# Tuning a minibinder against a Sphingomonas CAP domain protein

The target is a CAP domain-containing protein from Sphingomonas: MLARSARDWARYLARTGKFEHSPDSPWWSGPEGENLWAGTVNYYQPEAMVGLWASEKRAYKAGVFPNNSRTGRVEDVGHYTQLIWEKTGAVGCALERGRNEDFLVCRYTQAGNVLGERPI

The starting minibinder has 65 residues: QNVPDRFEMLIVIRVEDGRRRRRRIVVWGEGDDRRRREIADLPMDDFLDFVIDAHERAPGDARIL

Modelled complex:
Amino acid sequence: MLARSARDWARYLARTGKFEHSPDSPWWSGPEGENLWAGTVNYYQPEAMVGLWASEKRAYKAGVFPNNSRTGRVEDVGHYTQLIWEKTGAVGCALERGRNEDFLVCRYTQAGNVLGERPI
Amino acid sequence: QNVPDRFEMLIVIRVEDGRRRRRRIVVWGEGDDRRRREIADLPMDDFLDFVIDAHERAPGDARIL
Repeated sequence: MLARSARDWARYLARTGKFEHSPDSPWWSGPEGENLWAGTVNYYQPEAMVGLWASEKRAYKAGVFPNNSRTGRVEDVGHYTQLIWEKTGAVGCALERGRNEDFLVCRYTQAGNVLGERPI
Repeated sequence: QNVPDRFEMLIVIRVEDGRRRRRRIVVWGEGDDRRRREIADLPMDDFLDFVIDAHERAPGDARIL
């Protein structure tokens, strides 16, 4: 289940203080897409967390993934492309609190960011 | 275990009426279903504008991966 997989990873990040993608959800080859957010504990609202991912829209250009960035770097848009990915039919998220930071993890199926496909 | 129990994220994927599908990601704090529904009813572009504006109003140390 997406929400449980997101919660398990968010708890790991909160427990360890690390900031890294799950080994189950690498960008290109995982069965689930993954967006991560971290920031000062108890400071940000959830909509601001999602907003940082969505703010990549500024660099986004339509096209075939990974050629969707006006900067030439897919890393500058890759969270936004997952957010808008048309074939993705389900999302599950968890927010967990570490010692100094909150961690938001979202997991997506069908995974977005597929080489050779268009986000929309 | 250092796990906050005050945040529950509700994500709503909305399927459009008709031929084209639209998806909304509604990120929600604990216990407010009415606000969640209001955000979930936004067209995608309005939802994106809403969350981007929220980000711009909260500058700080956040990072994404």

The binder's helix lies against a helical stretch of the target, from E47 to K57. Its first strand meets target V91, C93 and L95, while its last strand pairs with target L36 and A38. All structures and binding effects here are computed predictions, and experiments might show something different.

Each candidate makes one replacement in the baseline, the best design so far.

## 1. V to W at position 51

Binder V51, in the helix, rests against target E47, V50 and G51. With tryptophan, predicted binding is far weaker, and the baseline stands. No reliable pose emerges, probably because the bulky ring cannot fit where the helices approach closely.

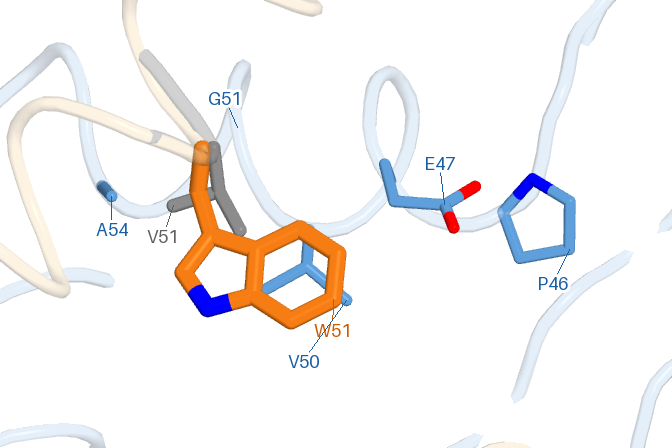
V to W at position 51, with the old side chain gray, the new one orange, and target P46, E47, V50, G51 and A54 blue. Here and below, any dashes link polar atoms that lie close in one sampled model; the text follows the consensus of the predictions, so the two can differ.

## 2. D to L at position 61

The binder's loop residue D61 hydrogen-bonds to target T40 and Y44, though it lies near the like-charged E101. The candidate scores far below the baseline, and its placement is uncertain. Leucine's side chain cannot form hydrogen bonds, a loss that likely outweighs any relief from repulsion.

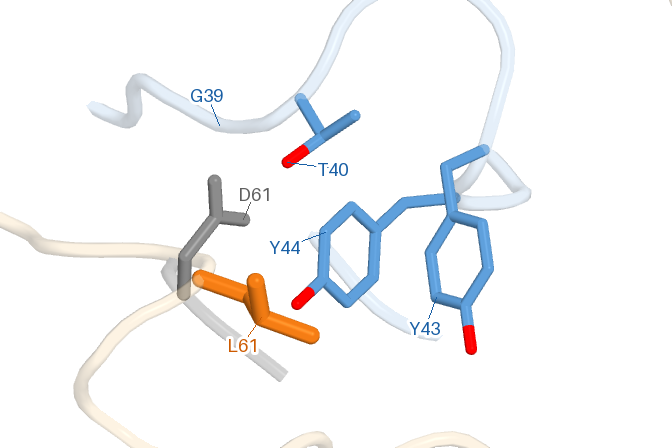
D to L at position 61, beside target G39, T40, Y43 and Y44.

## 3. V to E at position 27

V27, on the binder's second strand, touches target P46. Predicted affinity is about the same, so valine stays. Glutamate finds no lasting partner and contacts with target L95, Y44 and T40 lapse elsewhere, suggesting that this packing is dispensable.

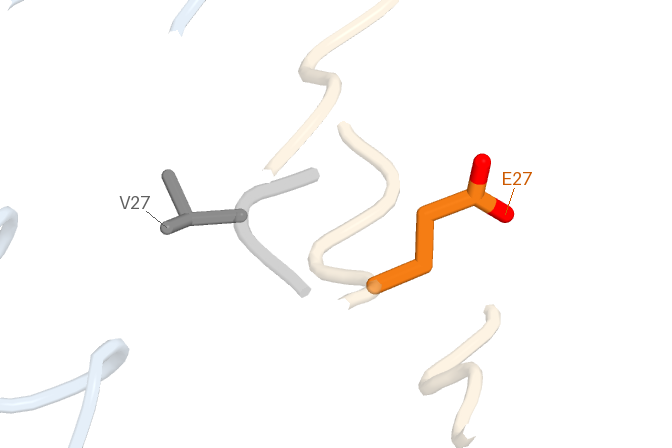
V to E at position 27, with the old binder overlaid on the new pose and no target residue nearby.

## 4. V to A at position 3

In the binder's opening loop, V3 only grazes target E96 and R97. Alanine scores level with the baseline and is not kept. It makes no persistent contact, but there was apparently little to lose.

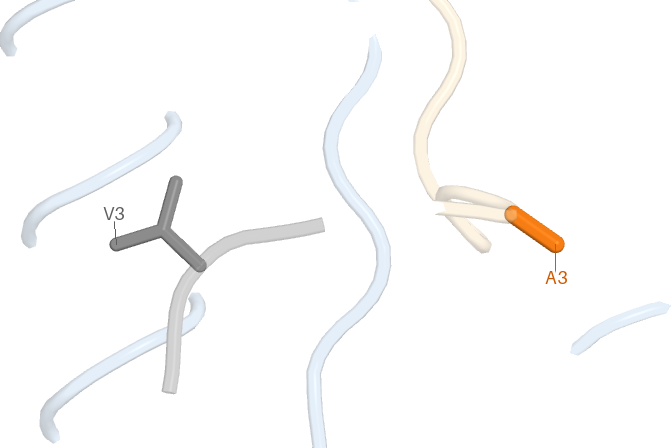
V to A at position 3, with the old binder overlaid on the new pose and no target residue in range.

## 5. A to M at position 54

A54 in the binder's helix sits against target E47 and A48. Predicted binding is essentially unchanged, and alanine remains. Methionine touches the same residues, while binder R36 gains a salt bridge to target E47. The longer side chain seems tolerated without adding useful packing.

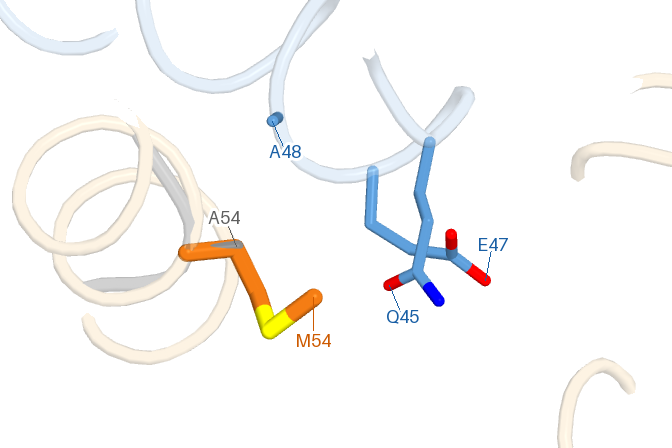
A to M at position 54, near target Q45, E47 and A48.

## 6. F to I at position 7

On the binder's first strand, F7 contacts target L95 and R97. This candidate is expected to bind about as well as the baseline, which stands. Isoleucine keeps only L95; elsewhere, binder F47 reaches target V50 while packing against P46 and T40 lapses. These changes may offset one another.

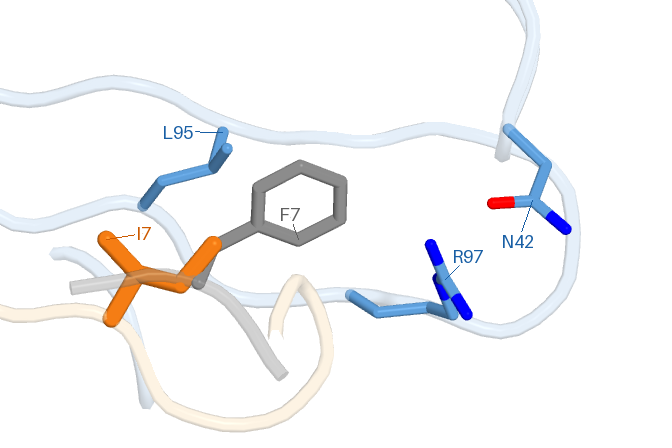
F to I at position 7, beside target N42, L95 and R97.

## 7. F to Y at position 50

Binder F50 leans from the helix onto target E47. Predicted affinity holds steady, so phenylalanine stays. Tyrosine adds a hydrogen bond to E47 and binder E8 pairs with target R7, but packing against target C93 and T40 is lost. The new hydrogen bond may merely replace one with water.

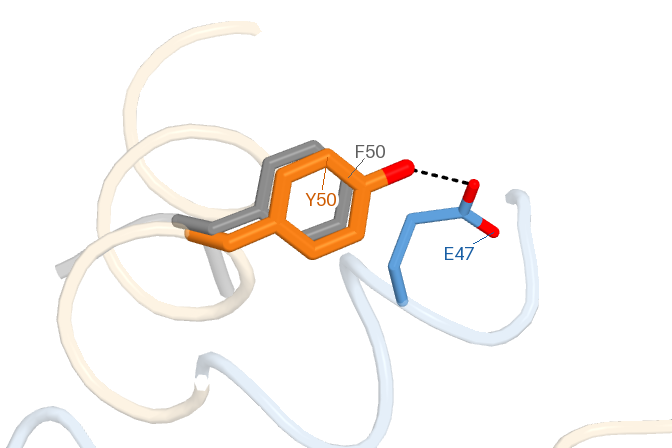
F to Y at position 50, next to target E47.

## 8. D to E at position 49

D49, also in the binder's helix, brushes target K57. By the score, glutamate is neither superior nor inferior, and it is set aside. It holds no stable contact, the pose shifts, and some packing against target P46, C93 and T40 disappears. A longer acidic side chain seems to offer nothing here.

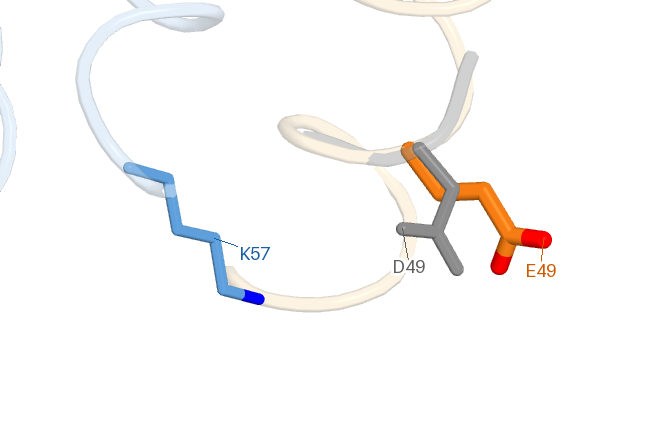
D to E at position 49, near target K57.

## 9. I to N at position 52

The binder's helical I52 nestles against target A54, S55 and K57. Predicted affinity falls sharply, and isoleucine is retained. The candidate has no dependable pose. Asparagine probably removes needed nonpolar packing, and it is also less favorable in a helix.

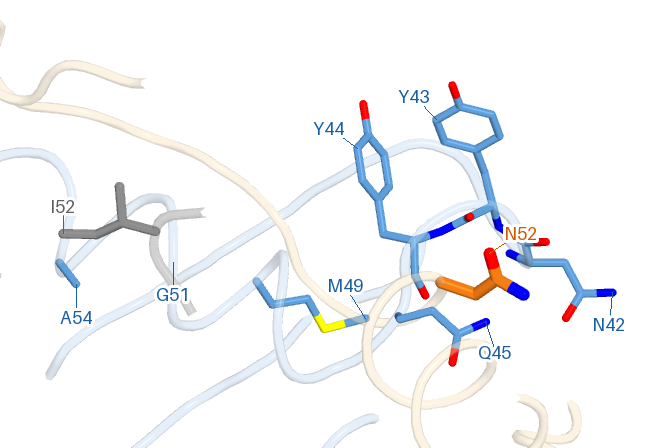
I to N at position 52, overlaid on the earlier pose, with target residues including Y44, M49, G51 and A54.

## 10. L to V at position 65

The binder's last residue, L65, contacts target F19, E20, H21 and L36, and its backbone bonds to L36 and H79. Valine scores about the same and is not adopted. It still touches F19 and L36, with backbone bonds now to H21 and H79, so a smaller hydrophobic group appears sufficient.

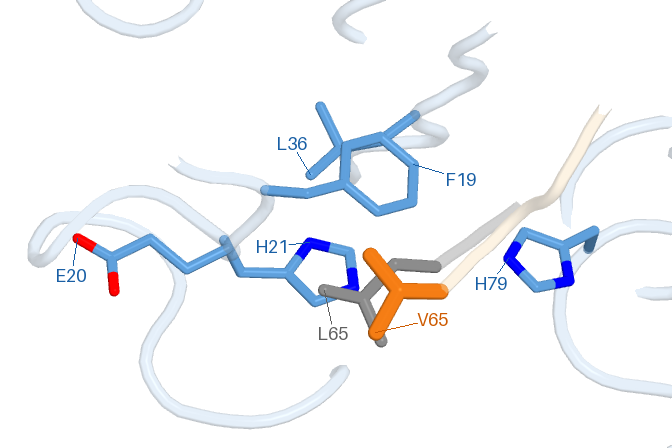
L to V at position 65, among target F19, E20, H21, L36 and H79.

## 11. R to Y at position 63

R63, on the binder's last strand, touches target F19, pairs backbones with A38 and forms a salt bridge with E101. Predicted binding hardly moves, leaving the baseline in place. Tyrosine preserves the pairing, lies against these same residues and hydrogen-bonds to E101, plausibly compensating for the salt bridge.

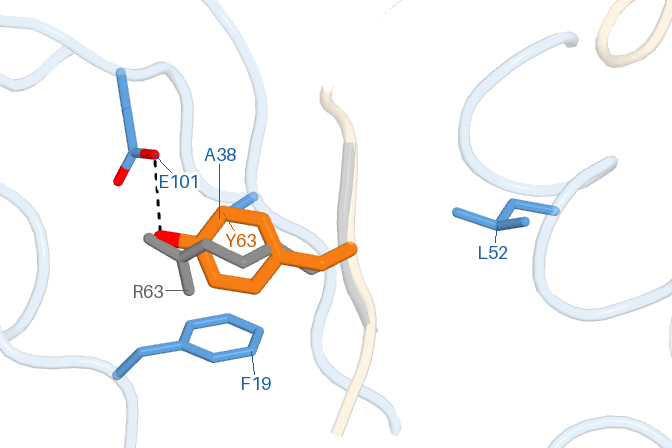
R to Y at position 63, with target F19, A38, L52 and E101.

## 12. W to E at position 28

W28, on the binder's second strand, makes only glancing contact with target P46. The candidate scores above the baseline and takes its place. Glutamate has no steady partner, so the benefit is probably indirect. Binder E30 gains a salt bridge to target R11, despite nearing the acidic E96, and binder R23 bonds to the backbone of target L83. Some packing against target A48 and T40 is lost.

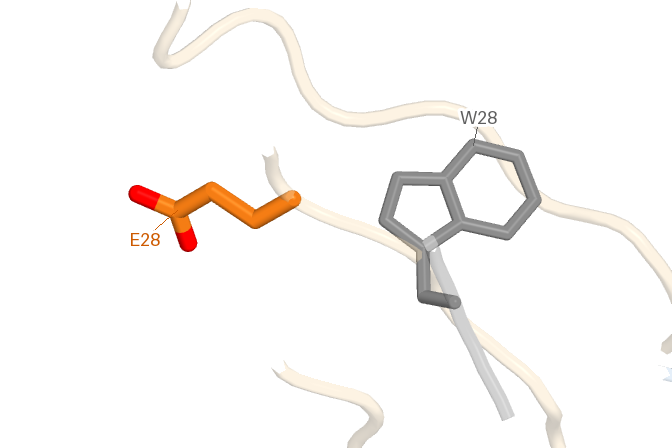
W to E at position 28, with the old binder overlaid on the new pose and no target residue nearby.

## 13. V to D at position 15

V15, on the binder's first strand, has no regular contact with the target. With aspartate, the design is expected to be a weaker binder, so the baseline carrying E28 stands. Aspartate finds no partner either, and binder V27, I39 and F47 lose contact with target P46, E47 and V50, respectively. Aspartate suits strands poorly and may disturb the fold supporting them.

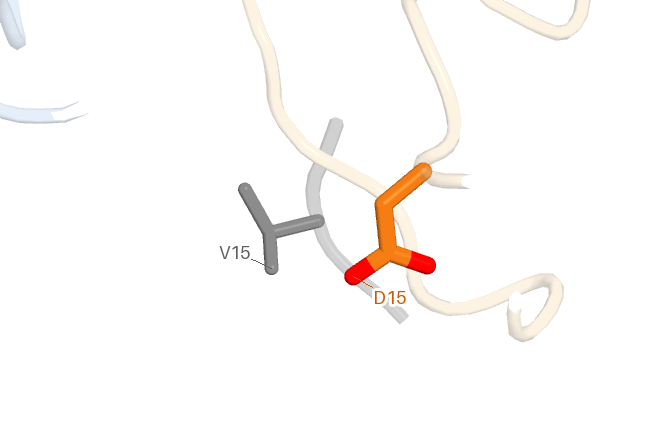
V to D at position 15, with the old binder overlaid on the new pose and no target residue in range.

## 14. V to N at position 51

Binder V51 still meets target E47, V50 and G51. Asparagine is far inferior by the score and is discarded. It yields no trustworthy pose despite being close to valine in size. Together with the tryptophan result, this suggests a need for a side chain both compact and nonpolar.

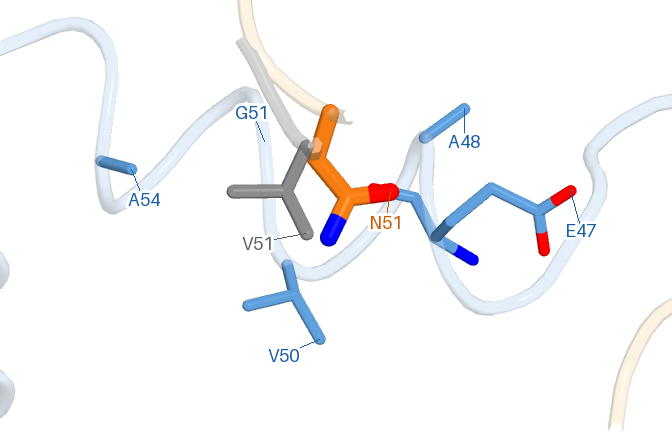
V to N at position 51, overlaid on the earlier pose, with target E47, A48, V50, G51 and A54.

## 15. R to E at position 21

From the binder's second strand, R21 hydrogen-bonds to the backbone of target W85, E86 and T88 and rests on E86. Reversing the charge leaves predicted affinity much the same, and arginine stays. Glutamate only skims E86, which implies that those bonds contribute little overall.

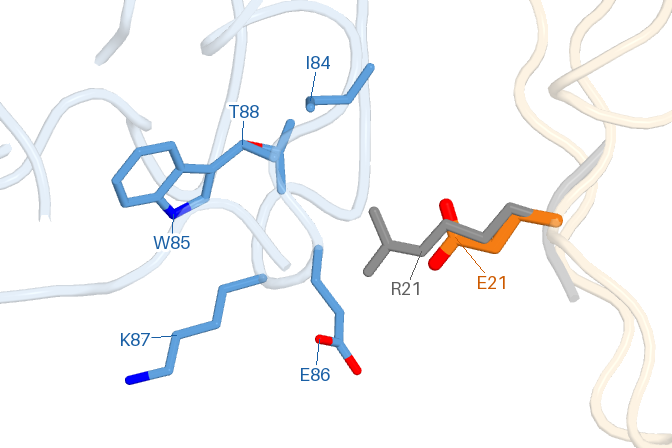
R to E at position 21, beside target I84 through T88.

## 16. R to M at position 24

R24, on the same binder strand, has no consistent target partner. Predicted binding is stronger with methionine, which joins E28 in the baseline. Binder M24 settles against target P46 and E47, where a flexible nonpolar chain likely suits the proline ring and glutamate's carbon stem. Binder I13, V26 and H55 gain contacts with target A90, P46 and A48, respectively. Meanwhile, binder V27 leaves P46, and hydrogen bonds from binder R21 to target E86 and binder R23 to target L83 lapse.

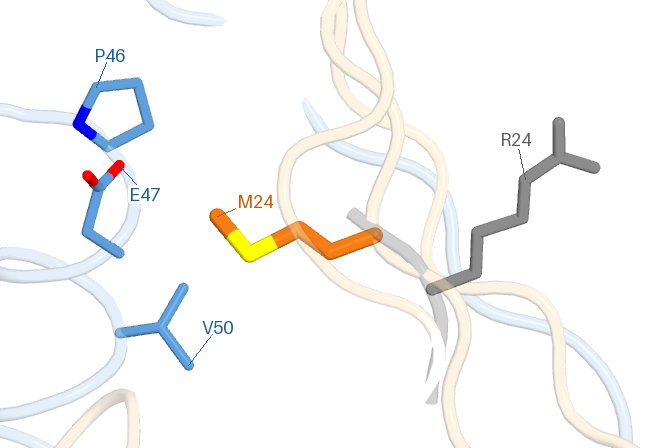
R to M at position 24, near target P46, E47 and V50.

## 17. M to Q at position 44

M44, in the binder's helix, lightly touches target L83 and I84. The candidate scores on a par with the baseline, so methionine remains. Glutamine just reaches I84. Binder I11 and R22 gain hydrogen bonds to the backbone of target V91 and L83, while binder I13 loses packing against target T88, A90 and V91, perhaps an even trade.

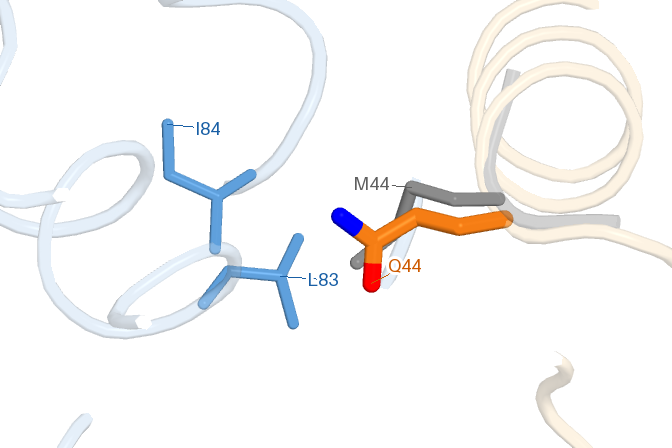
M to Q at position 44, beside target L83 and I84.

## The final design and what the target wants

The best design is candidate 16, combining W to E at position 28 with R to M at position 24. It scores far above the start, and its interface is predicted with confidence.

Final sequence: QNVPDRFEMLIVIRVEDGRRRRRMIVVEGEGDDRRRREIADLPMDDFLDFVIDAHERAPGDARIL

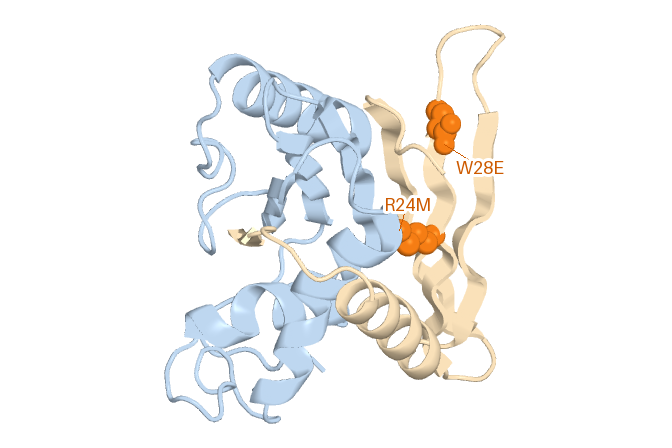
The final complex, with the target pale blue, the binder pale orange and the side chains that differ from the start as orange spheres.

The predictions favor nonpolar contact with the target's helix: a compact valine at binder position 51, isoleucine at 52, and methionine at 24 against target P46 and E47. They also favor aspartate at binder position 61, hydrogen-bonding to target T40 and Y44. Glutamate is preferred to tryptophan at binder position 28, apparently for indirect reasons.

Backbone pairing flanks this core, joining binder positions 7 and 9 to target L95 and C93, and binder 63 and 65 to target A38 and L36. There is some freedom here, since the starting design tolerates isoleucine at 7, tyrosine at 63 or valine at 65.

The predictions disfavor a bulky ring at binder position 51, a polar amide at 51 or 52, a hydrophobic replacement at 61, and aspartate in the strand at 15, even though that position has no steady contact with the target.